# Reading a minibinder's interface with a Vibrio leucine-rich repeat protein

The binder covered a surface of loops and a short strand near the C-terminal end of the target sequence, which comes from a Vibrio leucine-rich repeat domain-containing protein. This surface mixes hydrophobic side chains, exposed backbone and a few charges.

Target: TGQIFGILLSLALLTGCEHATEGLVYAKKLDGSQNKSMLVGYTGRETDVIISSSVTIIGEGAFVGHQLTNVTIPDSVTTIEDEAFKDNELTNLTIPDSVVAIGKGAFSDNKLTSVILPDSVLTIGEKAFSYNQLTSIVFPGSLTTIGDRAFLGNQLTSLEIPDSVTTIE

Starting 66-residue minibinder: QPRRLSEEESMPLFAKIIAIAFDANYGPDDDDDDDDEEEARERFRKSPLYQALRDEYLRRVLERPQ

Modelled complex:
Amino acid sequence: TGQIFGILLSLALLTGCEHATEGLVYAKKLDGSQNKSMLVGYTGRETDVIISSSVTIIGEGAFVGHQLTNVTIPDSVTTIEDEAFKDNELTNLTIPDSVVAIGKGAFSDNKLTSVILPDSVLTIGEKAFSYNQLTSIVFPGSLTTIGDRAFLGNQLTSLEIPDSVTTIE
Amino acid sequence: QPRRLSEEESMPLFAKIIAIAFDANYGPDDDDDDDDEEEARERFRKSPLYQALRDEYLRRVLERPQ
Repeated sequence: TGQIFGILLSLALLTGCEHATEGLVYAKKLDGSQNKSMLVGYTGRETDVIISSSVTIIGEGAFVGHQLTNVTIPDSVTTIEDEAFKDNELTNLTIPDSVVAIGKGAFSDNKLTSVILPDSVLTIGEKAFSYNQLTSIVFPGSLTTIGDRAFLGNQLTSLEIPDSVTTIE
Repeated sequence: QPRRLSEEESMPLFAKIIAIAFDANYGPDDDDDDDDEEEARERFRKSPLYQALRDEYLRRVLERPQ
């Protein structure tokens, strides 16, 4: 029994399959079935979370206060809503290049030391990265909206100004 | 002819970048003293980060048309 389990685990690693973390809570449709494209909560105990590739929207407050140390956000996600990852322990973050909008307080009160905002990001909400440990920010060239105090309470030593800042029209 | 940004158009964007840099490192947080904000802005204006941003802004505003 244990030998078979070990073989199956090894095969999954060889094929590169990535398994979503248990405990993901999805929105409900009007007929009561799950809308797996919209993640609304988390009831698991893992602090290194892999979000299902079915998810396109990480909903408001979905992972608030879950002591996350790492999260894998799939390339299907276009929207990270308000406070989705607020009050965690994230030290690094990869935002996939499918993400268009980052909501208010989405990554507030984490331990991020750097962030690369992909060119797909058009809006960053109020306090989205407040109270982290950022020393540098790389802004996307297409950014149109940066919310008030988006980066309040960090430790920047460099900040790259996107080329679009001088050519608004 | 390439259109040169007016100072007014450039200043709102640059002001946002400066505000981001100030808030990040010197923004109002747990400090109890109201005079600390003006002192913090003075420290910020002397910082290497501010100087680099100001120099880059000036280069872009003074950029010549083709």

All structures and binding outcomes here came from calculation, with nothing measured. Residues numbered above 100 belong to the target, and the rest to the binder.

Initially, helix 1 lay against target F139, I146, F151, L156 and V165, while helix 3 met L156, S158 and I161. Each round was compared with the parent, the best design up to that point.

## 1. N25A+L49R

N25A+L49R was predicted to weaken binding greatly. N25 had touched target Q155 and hydrogen-bonded to the backbone of L156, while L49 rested against L156 and S158. The variant could not be placed reliably. Removing an amide and introducing a charge beside the same target leucine could each have hurt.

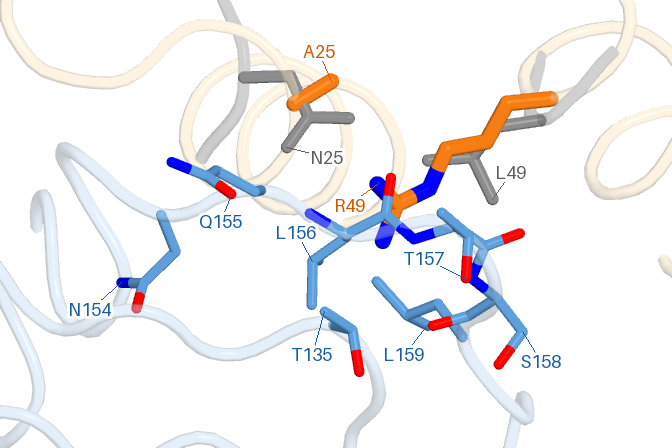
L49R and N25A laid onto the parent's pose near target Q155, L156 and S158, with old side chains gray, new ones orange and target residues blue. Here and below, any dashes link polar atoms that lie close in one sampled model; the text goes by what most predictions agree on, which may be fewer bonds.

## 2. I20F+L49I

Computed binding went down with I20F+L49I. I20 had nestled among target F139, I146 and F151, and the variant's position was uncertain. Both substitutions kept hydrophobic character, so shape may have mattered: a larger ring at 20, or earlier branching at 49.

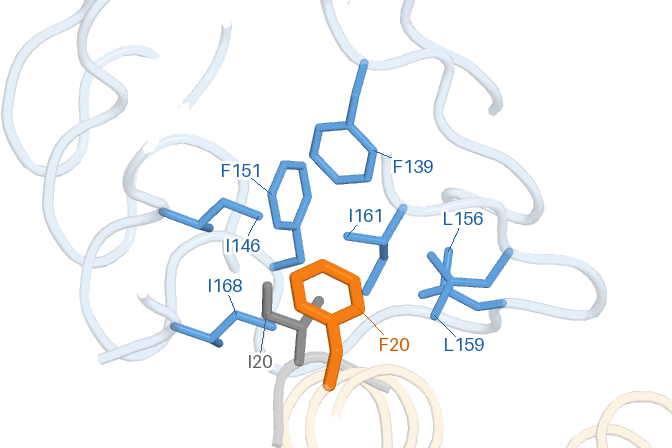
I20F beside target F139, I146 and F151.

## 3. A52Q+L53I

The calculation favored A52Q+L53I, which became the parent. In helix 3, glutamine reached a hydrogen bond with the target's L159 backbone that alanine could not make, while position 53 lost its contact with I161. The binder also repositioned, and R59 paired with target D163. The new hydrogen bond plausibly helped, although neither substitution was tested alone.

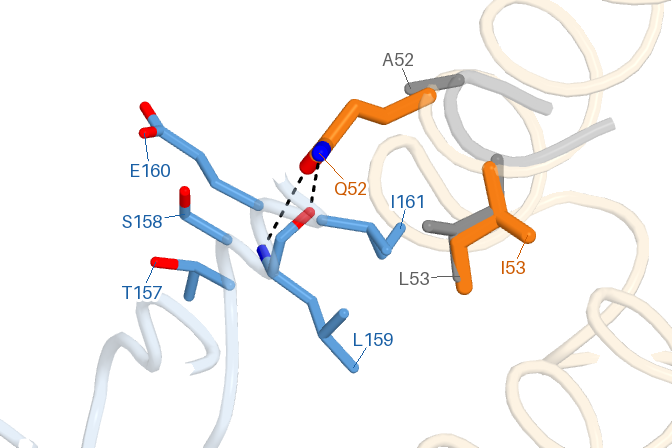
A52Q and L53I near target L159, E160 and I161.

## 4. S10L+K16R+P28S

S10L+K16R+P28S was superior by the score and was carried forward. K16 had hydrogen-bonded to the target's I146 backbone; arginine, with more donors, also reached that of L143. Position 10 stayed off the interface and 28 remained marginal, but neighboring D29 gained a salt bridge to target K127 and contact with Y131. Credit could not be assigned to one substitution.

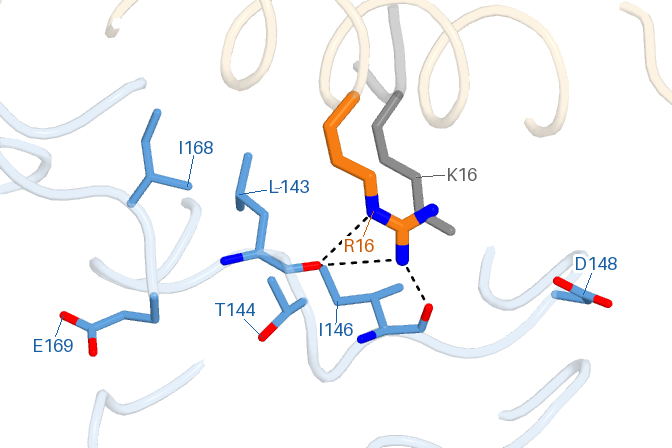
K16R near target L143, I146 and I168.

## 5. R41F+E42R+S47T

R41F+E42R+S47T was predicted to be neutral, so the parent stayed. These positions, in helix 2 and the following loop, made no lasting target contact before or after, which probably explains their tolerance.

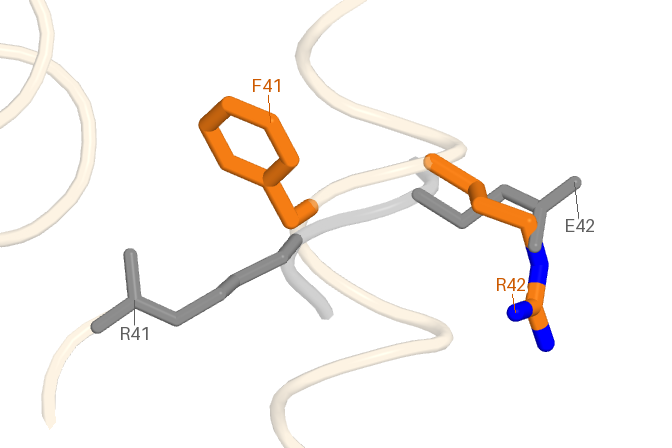
R41F and E42R, with no target residue close enough to draw.

## 6. R16K+I17V

With R16K+I17V, computed binding was essentially unchanged. Lysine gave up arginine's two backbone hydrogen bonds and leaned on target I168. Valine kept I161 and exchanged L143 for L159. Those hydrogen bonds therefore looked dispensable, and the parent was retained.

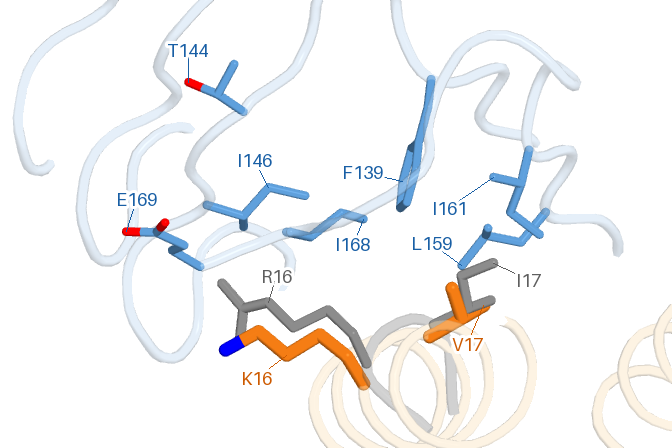
I17V and R16K near target I146, L159, I161 and I168.

## 7. A24L+E56Q

A24L+E56Q was strongly disfavored by the calculation. Leucine still touched target F151 and L156, but alanine's backbone hydrogen bonds to G153 and N154 disappeared, and N25 and L49 lost packing against L156. Q56, replacing a marginal glutamate, gained hydrogen bonds to the L159 and I161 backbone. One interpretation is that leucine's bulk pried apart a close fit, outweighing those gains.

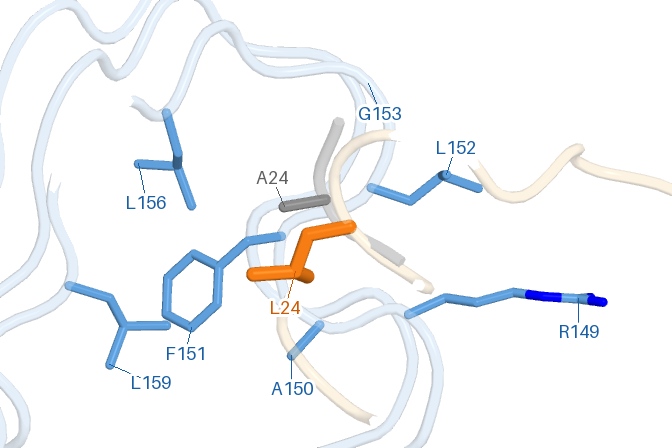
A24L beside target F151, G153 and L156.

## 8. I17V+L62A

I17V+L62A scored level with the parent and was set aside. Valine again traded target L143 for L159 while keeping I161, so a smaller hydrophobic residue seemed sufficient. Position 62 lay clear of the target in both forms.

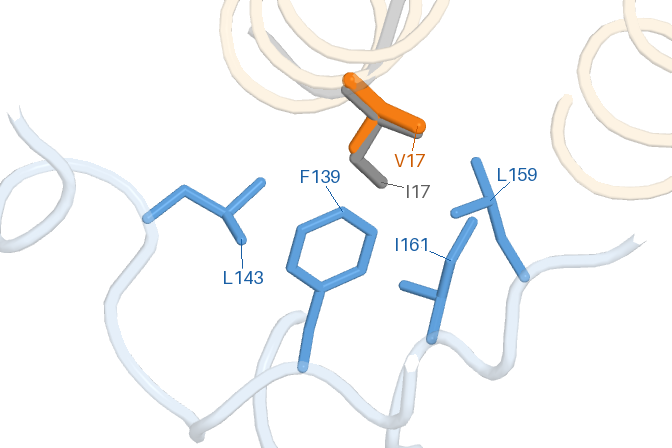
I17V among target F139, L143, L159 and I161.

## 9. L13Y+E56W

The prediction for L13Y+E56W was neutral, leaving the parent in place. Tyrosine kept leucine's contact with target V165 and added L143, while tryptophan covered I161 and T166. However, F14's contact and R60's hydrogen bond with I161 were lost, so gains and losses may have cancelled.

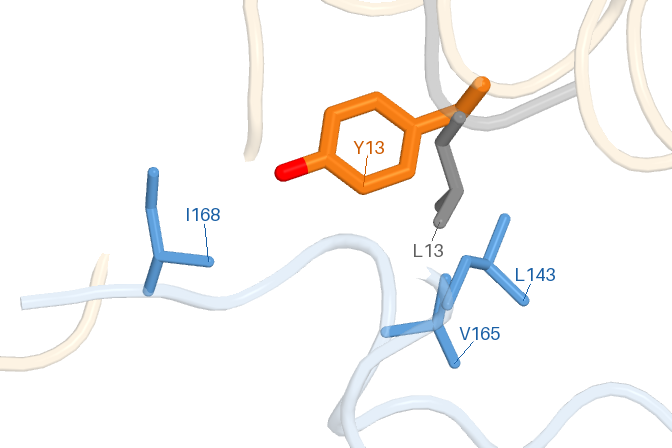
L13Y near target L143, V165 and I168.

## 10. L13V+I17F+R60K

L13V+I17F+R60K made little difference to computed binding and was not kept. V13 still met target V165, and F17 spread across F139, L143, L159, I161 and P162. K60 preserved the D163 salt bridge but lost the backbone hydrogen bond to I161. Broader hydrophobic coverage brought no net predicted gain in this combination.

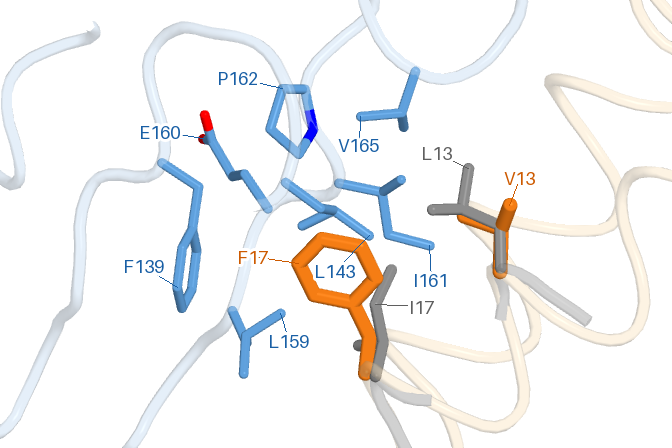
I17F and L13V near target F139, I161, P162 and V165.

## 11. P2D+L5I+E9M

P2D+L5I+E9M was neither favored nor disfavored, and the parent stood. Position 5 let go of target T166, while M9 and L13 picked it up; position 2 made no persistent contact. These N-terminal contacts appeared interchangeable.

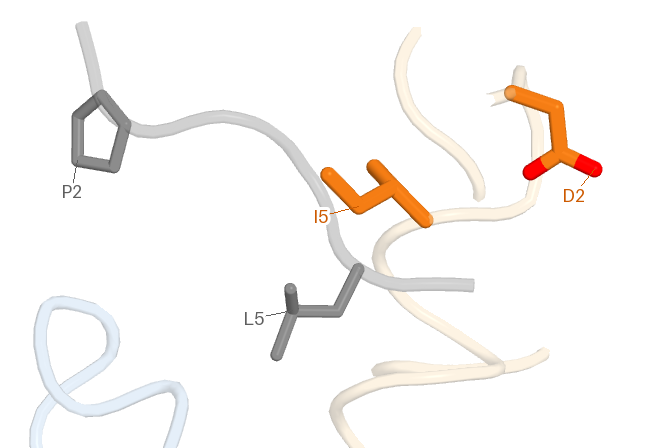
L5I and P2D, with the old binder laid onto the new pose and no target residue within drawing distance.

## 12. L5S+P12H+E56Y

Predicted binding held steady with L5S+P12H+E56Y, which was dropped. Serine lost leucine's contact with target T166, and position 12 remained outside the interface. Tyrosine lay against I161, which glutamate had only grazed. As in round 9, an aromatic residue at 56 fitted without evident benefit.

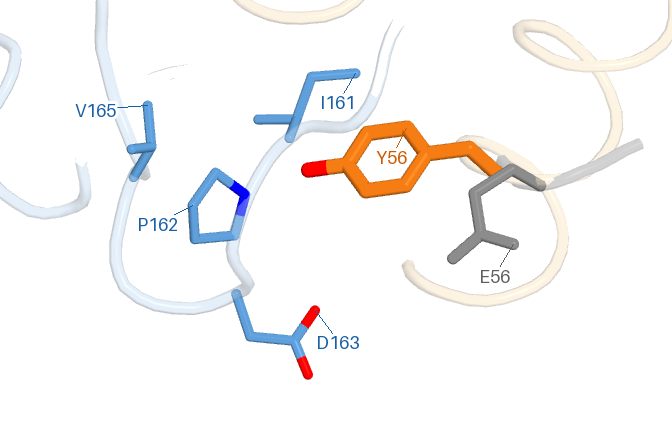
E56Y near target I161, P162 and D163.

## 13. R16K+R41Y

R16K+R41Y tied with the parent by the score and did not replace it. Lysine again exchanged the backbone hydrogen bonds for contact with target I168. Since position 41 was away from the target, this further suggested that arginine alone did not explain round 4.

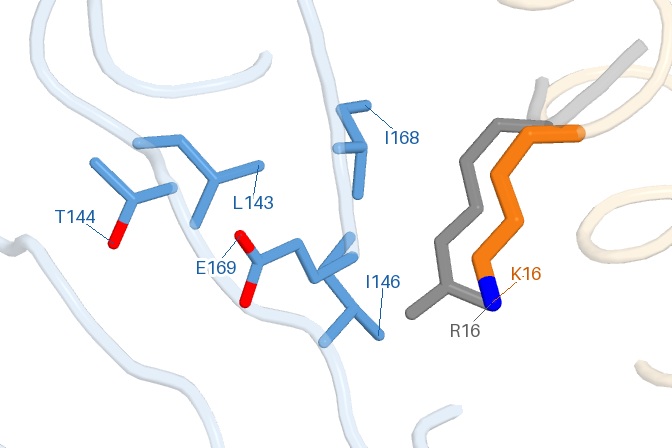
R16K near target L143, I146 and I168.

## 14. I17A+D29F+L49G

Computed binding fell sharply with I17A+D29F+L49G. No dependable arrangement emerged. The substitutions removed side chains that had met target L143 and I161 (I17), K127 and Y131 (D29), and L156, S158 and L159 (L49). Glycine can also destabilize a helix, so several causes were possible.

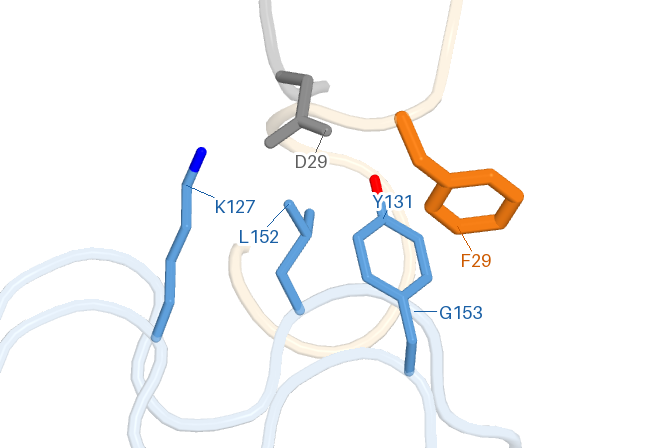
D29F laid onto the parent's pose beside target K127, Y131 and L152.

## 15. R16M+I17V+G27N

R16M+I17V+G27N was inferior by the score. Methionine touched target I146 but could not supply arginine's hydrogen bonds, V17 held only I161, and loop position 27 remained peripheral. The binder moved, loosening A24 from G153 and N25 from Q155. Because I17V had been tolerated, losing the charge at 16 or the flexible glycine at 27 seemed likelier causes.

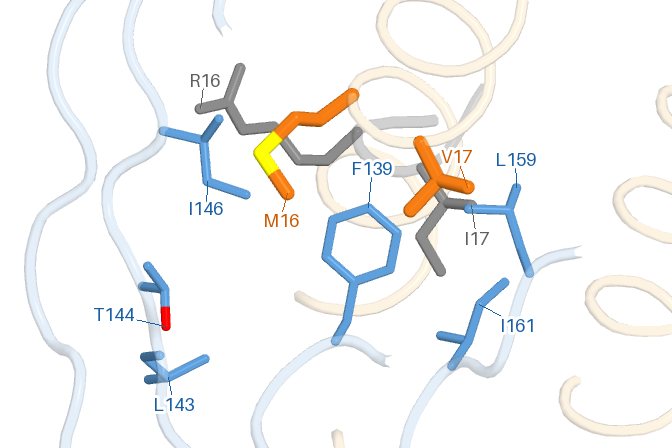
R16M and I17V near target L143, I146 and I161.

## 16. I17W+D29V+D31W

I17W+D29V+D31W left predicted binding about the same, and the parent remained. Tryptophan at 17 reached target F139, L159, I161, P162 and I168. Meanwhile, the loop lost its salt bridges from D29 to K127 and from D31 to R149, with V29 touching only L152. Either these bridges contributed little or the extra burial compensated.

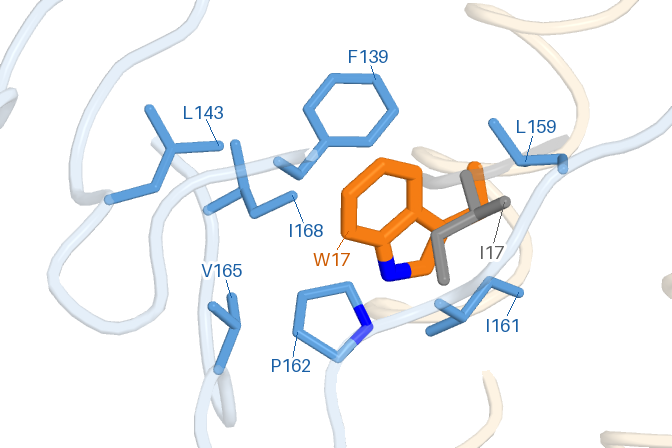
I17W among target F139, L159, I161, P162 and I168.

## 17. L5N+E9W

L5N+E9W was predicted to be neutral and went no further. Asparagine lost the contact with target T166, which W9 merely brushed. Again L13 took up T166, suggesting that leucine at 5 was expendable.

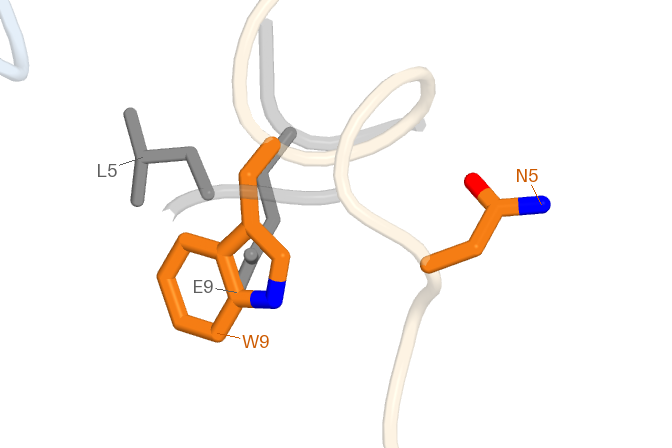
L5N and E9W, with the old binder laid onto the new pose and no target residue near enough to show.

## 18. I17V+I18L+R64A

I17V+I18L+R64A was predicted to strengthen binding and became the parent. Valine met target L159 and I161, as it had in neutral rounds 6 and 8, while positions 18 and 64 had no regular target partner before or after. The contacts did not explain this gain.

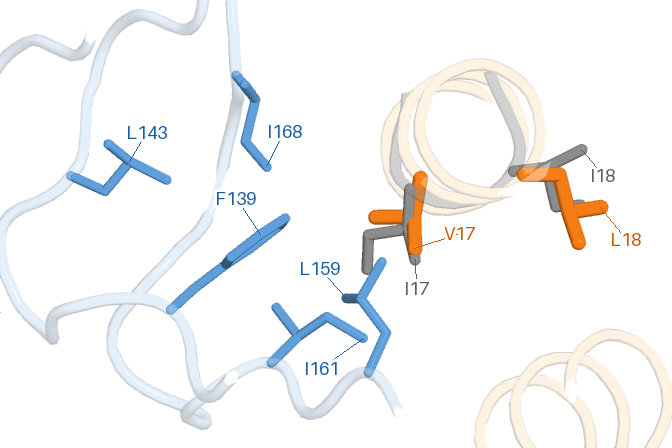
I17V and I18L near target F139, L159 and I161.

## 19. D23V+D36E

Computed binding went up with D23V+D36E, and both substitutions were kept. Aspartate had only skimmed target R149, L152 and G153, whereas valine settled against R149 and L152. A nonpolar side chain could suit the leucine and arginine's aliphatic stem without the cost of desolvating a charge. R16 also gained a hydrogen bond to the I168 backbone. Position 36 stayed off the interface, making D23V the likelier, though unisolated, contributor.

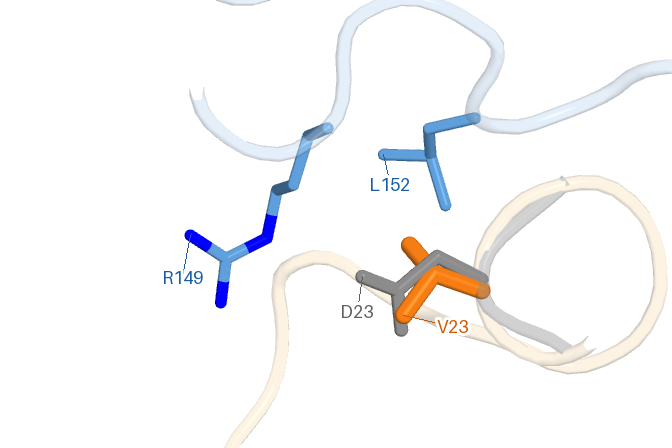
D23V beside target R149 and L152.

## What this target wants

The best design came from round 19 and was far superior to the start by the score, with a confidently predicted interface. It carried S10L+K16R+I17V+I18L+D23V+P28S+D36E+A52Q+L53I+R64A.

Final design: QPRRLSEEELMPLFARVLAIAFVANYGSDDDDDDDEEEEARERFRKSPLYQQIRDEYLRRVLEAPQ

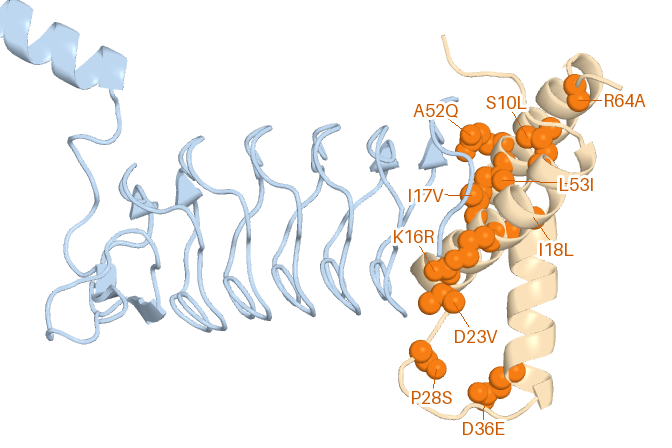
The final complex, with the target pale blue, the binder pale orange and side chains that differ from the start as orange spheres.

The predictions favored a hydrophobic face on helix 1: L13 near target V165, V17 against L159 and I161, I20 against F139 and I146, and V23 against R149 and L152. Positions 13 and 17 accepted both small and aromatic hydrophobic residues, with no clear reward for bulk.

Around target L156, they favored a small A24 that lets the backbones meet, a hydrogen-bonding N25 and leucine at 49. Polar support came from Q52 at the target's L159 backbone, a basic residue at 16, and another at 60 facing D163. D29 complemented K127 and R149 but could be replaced in one combination.

The calculations argued against enlarging 20 or 24, removing the amide at 25, replacing L49, stripping 17 to alanine, or pairing R16M with G27N. Each warning rests on combined substitutions, but together they suggest preserving the close fit around target F151 and L156 before adding contacts elsewhere.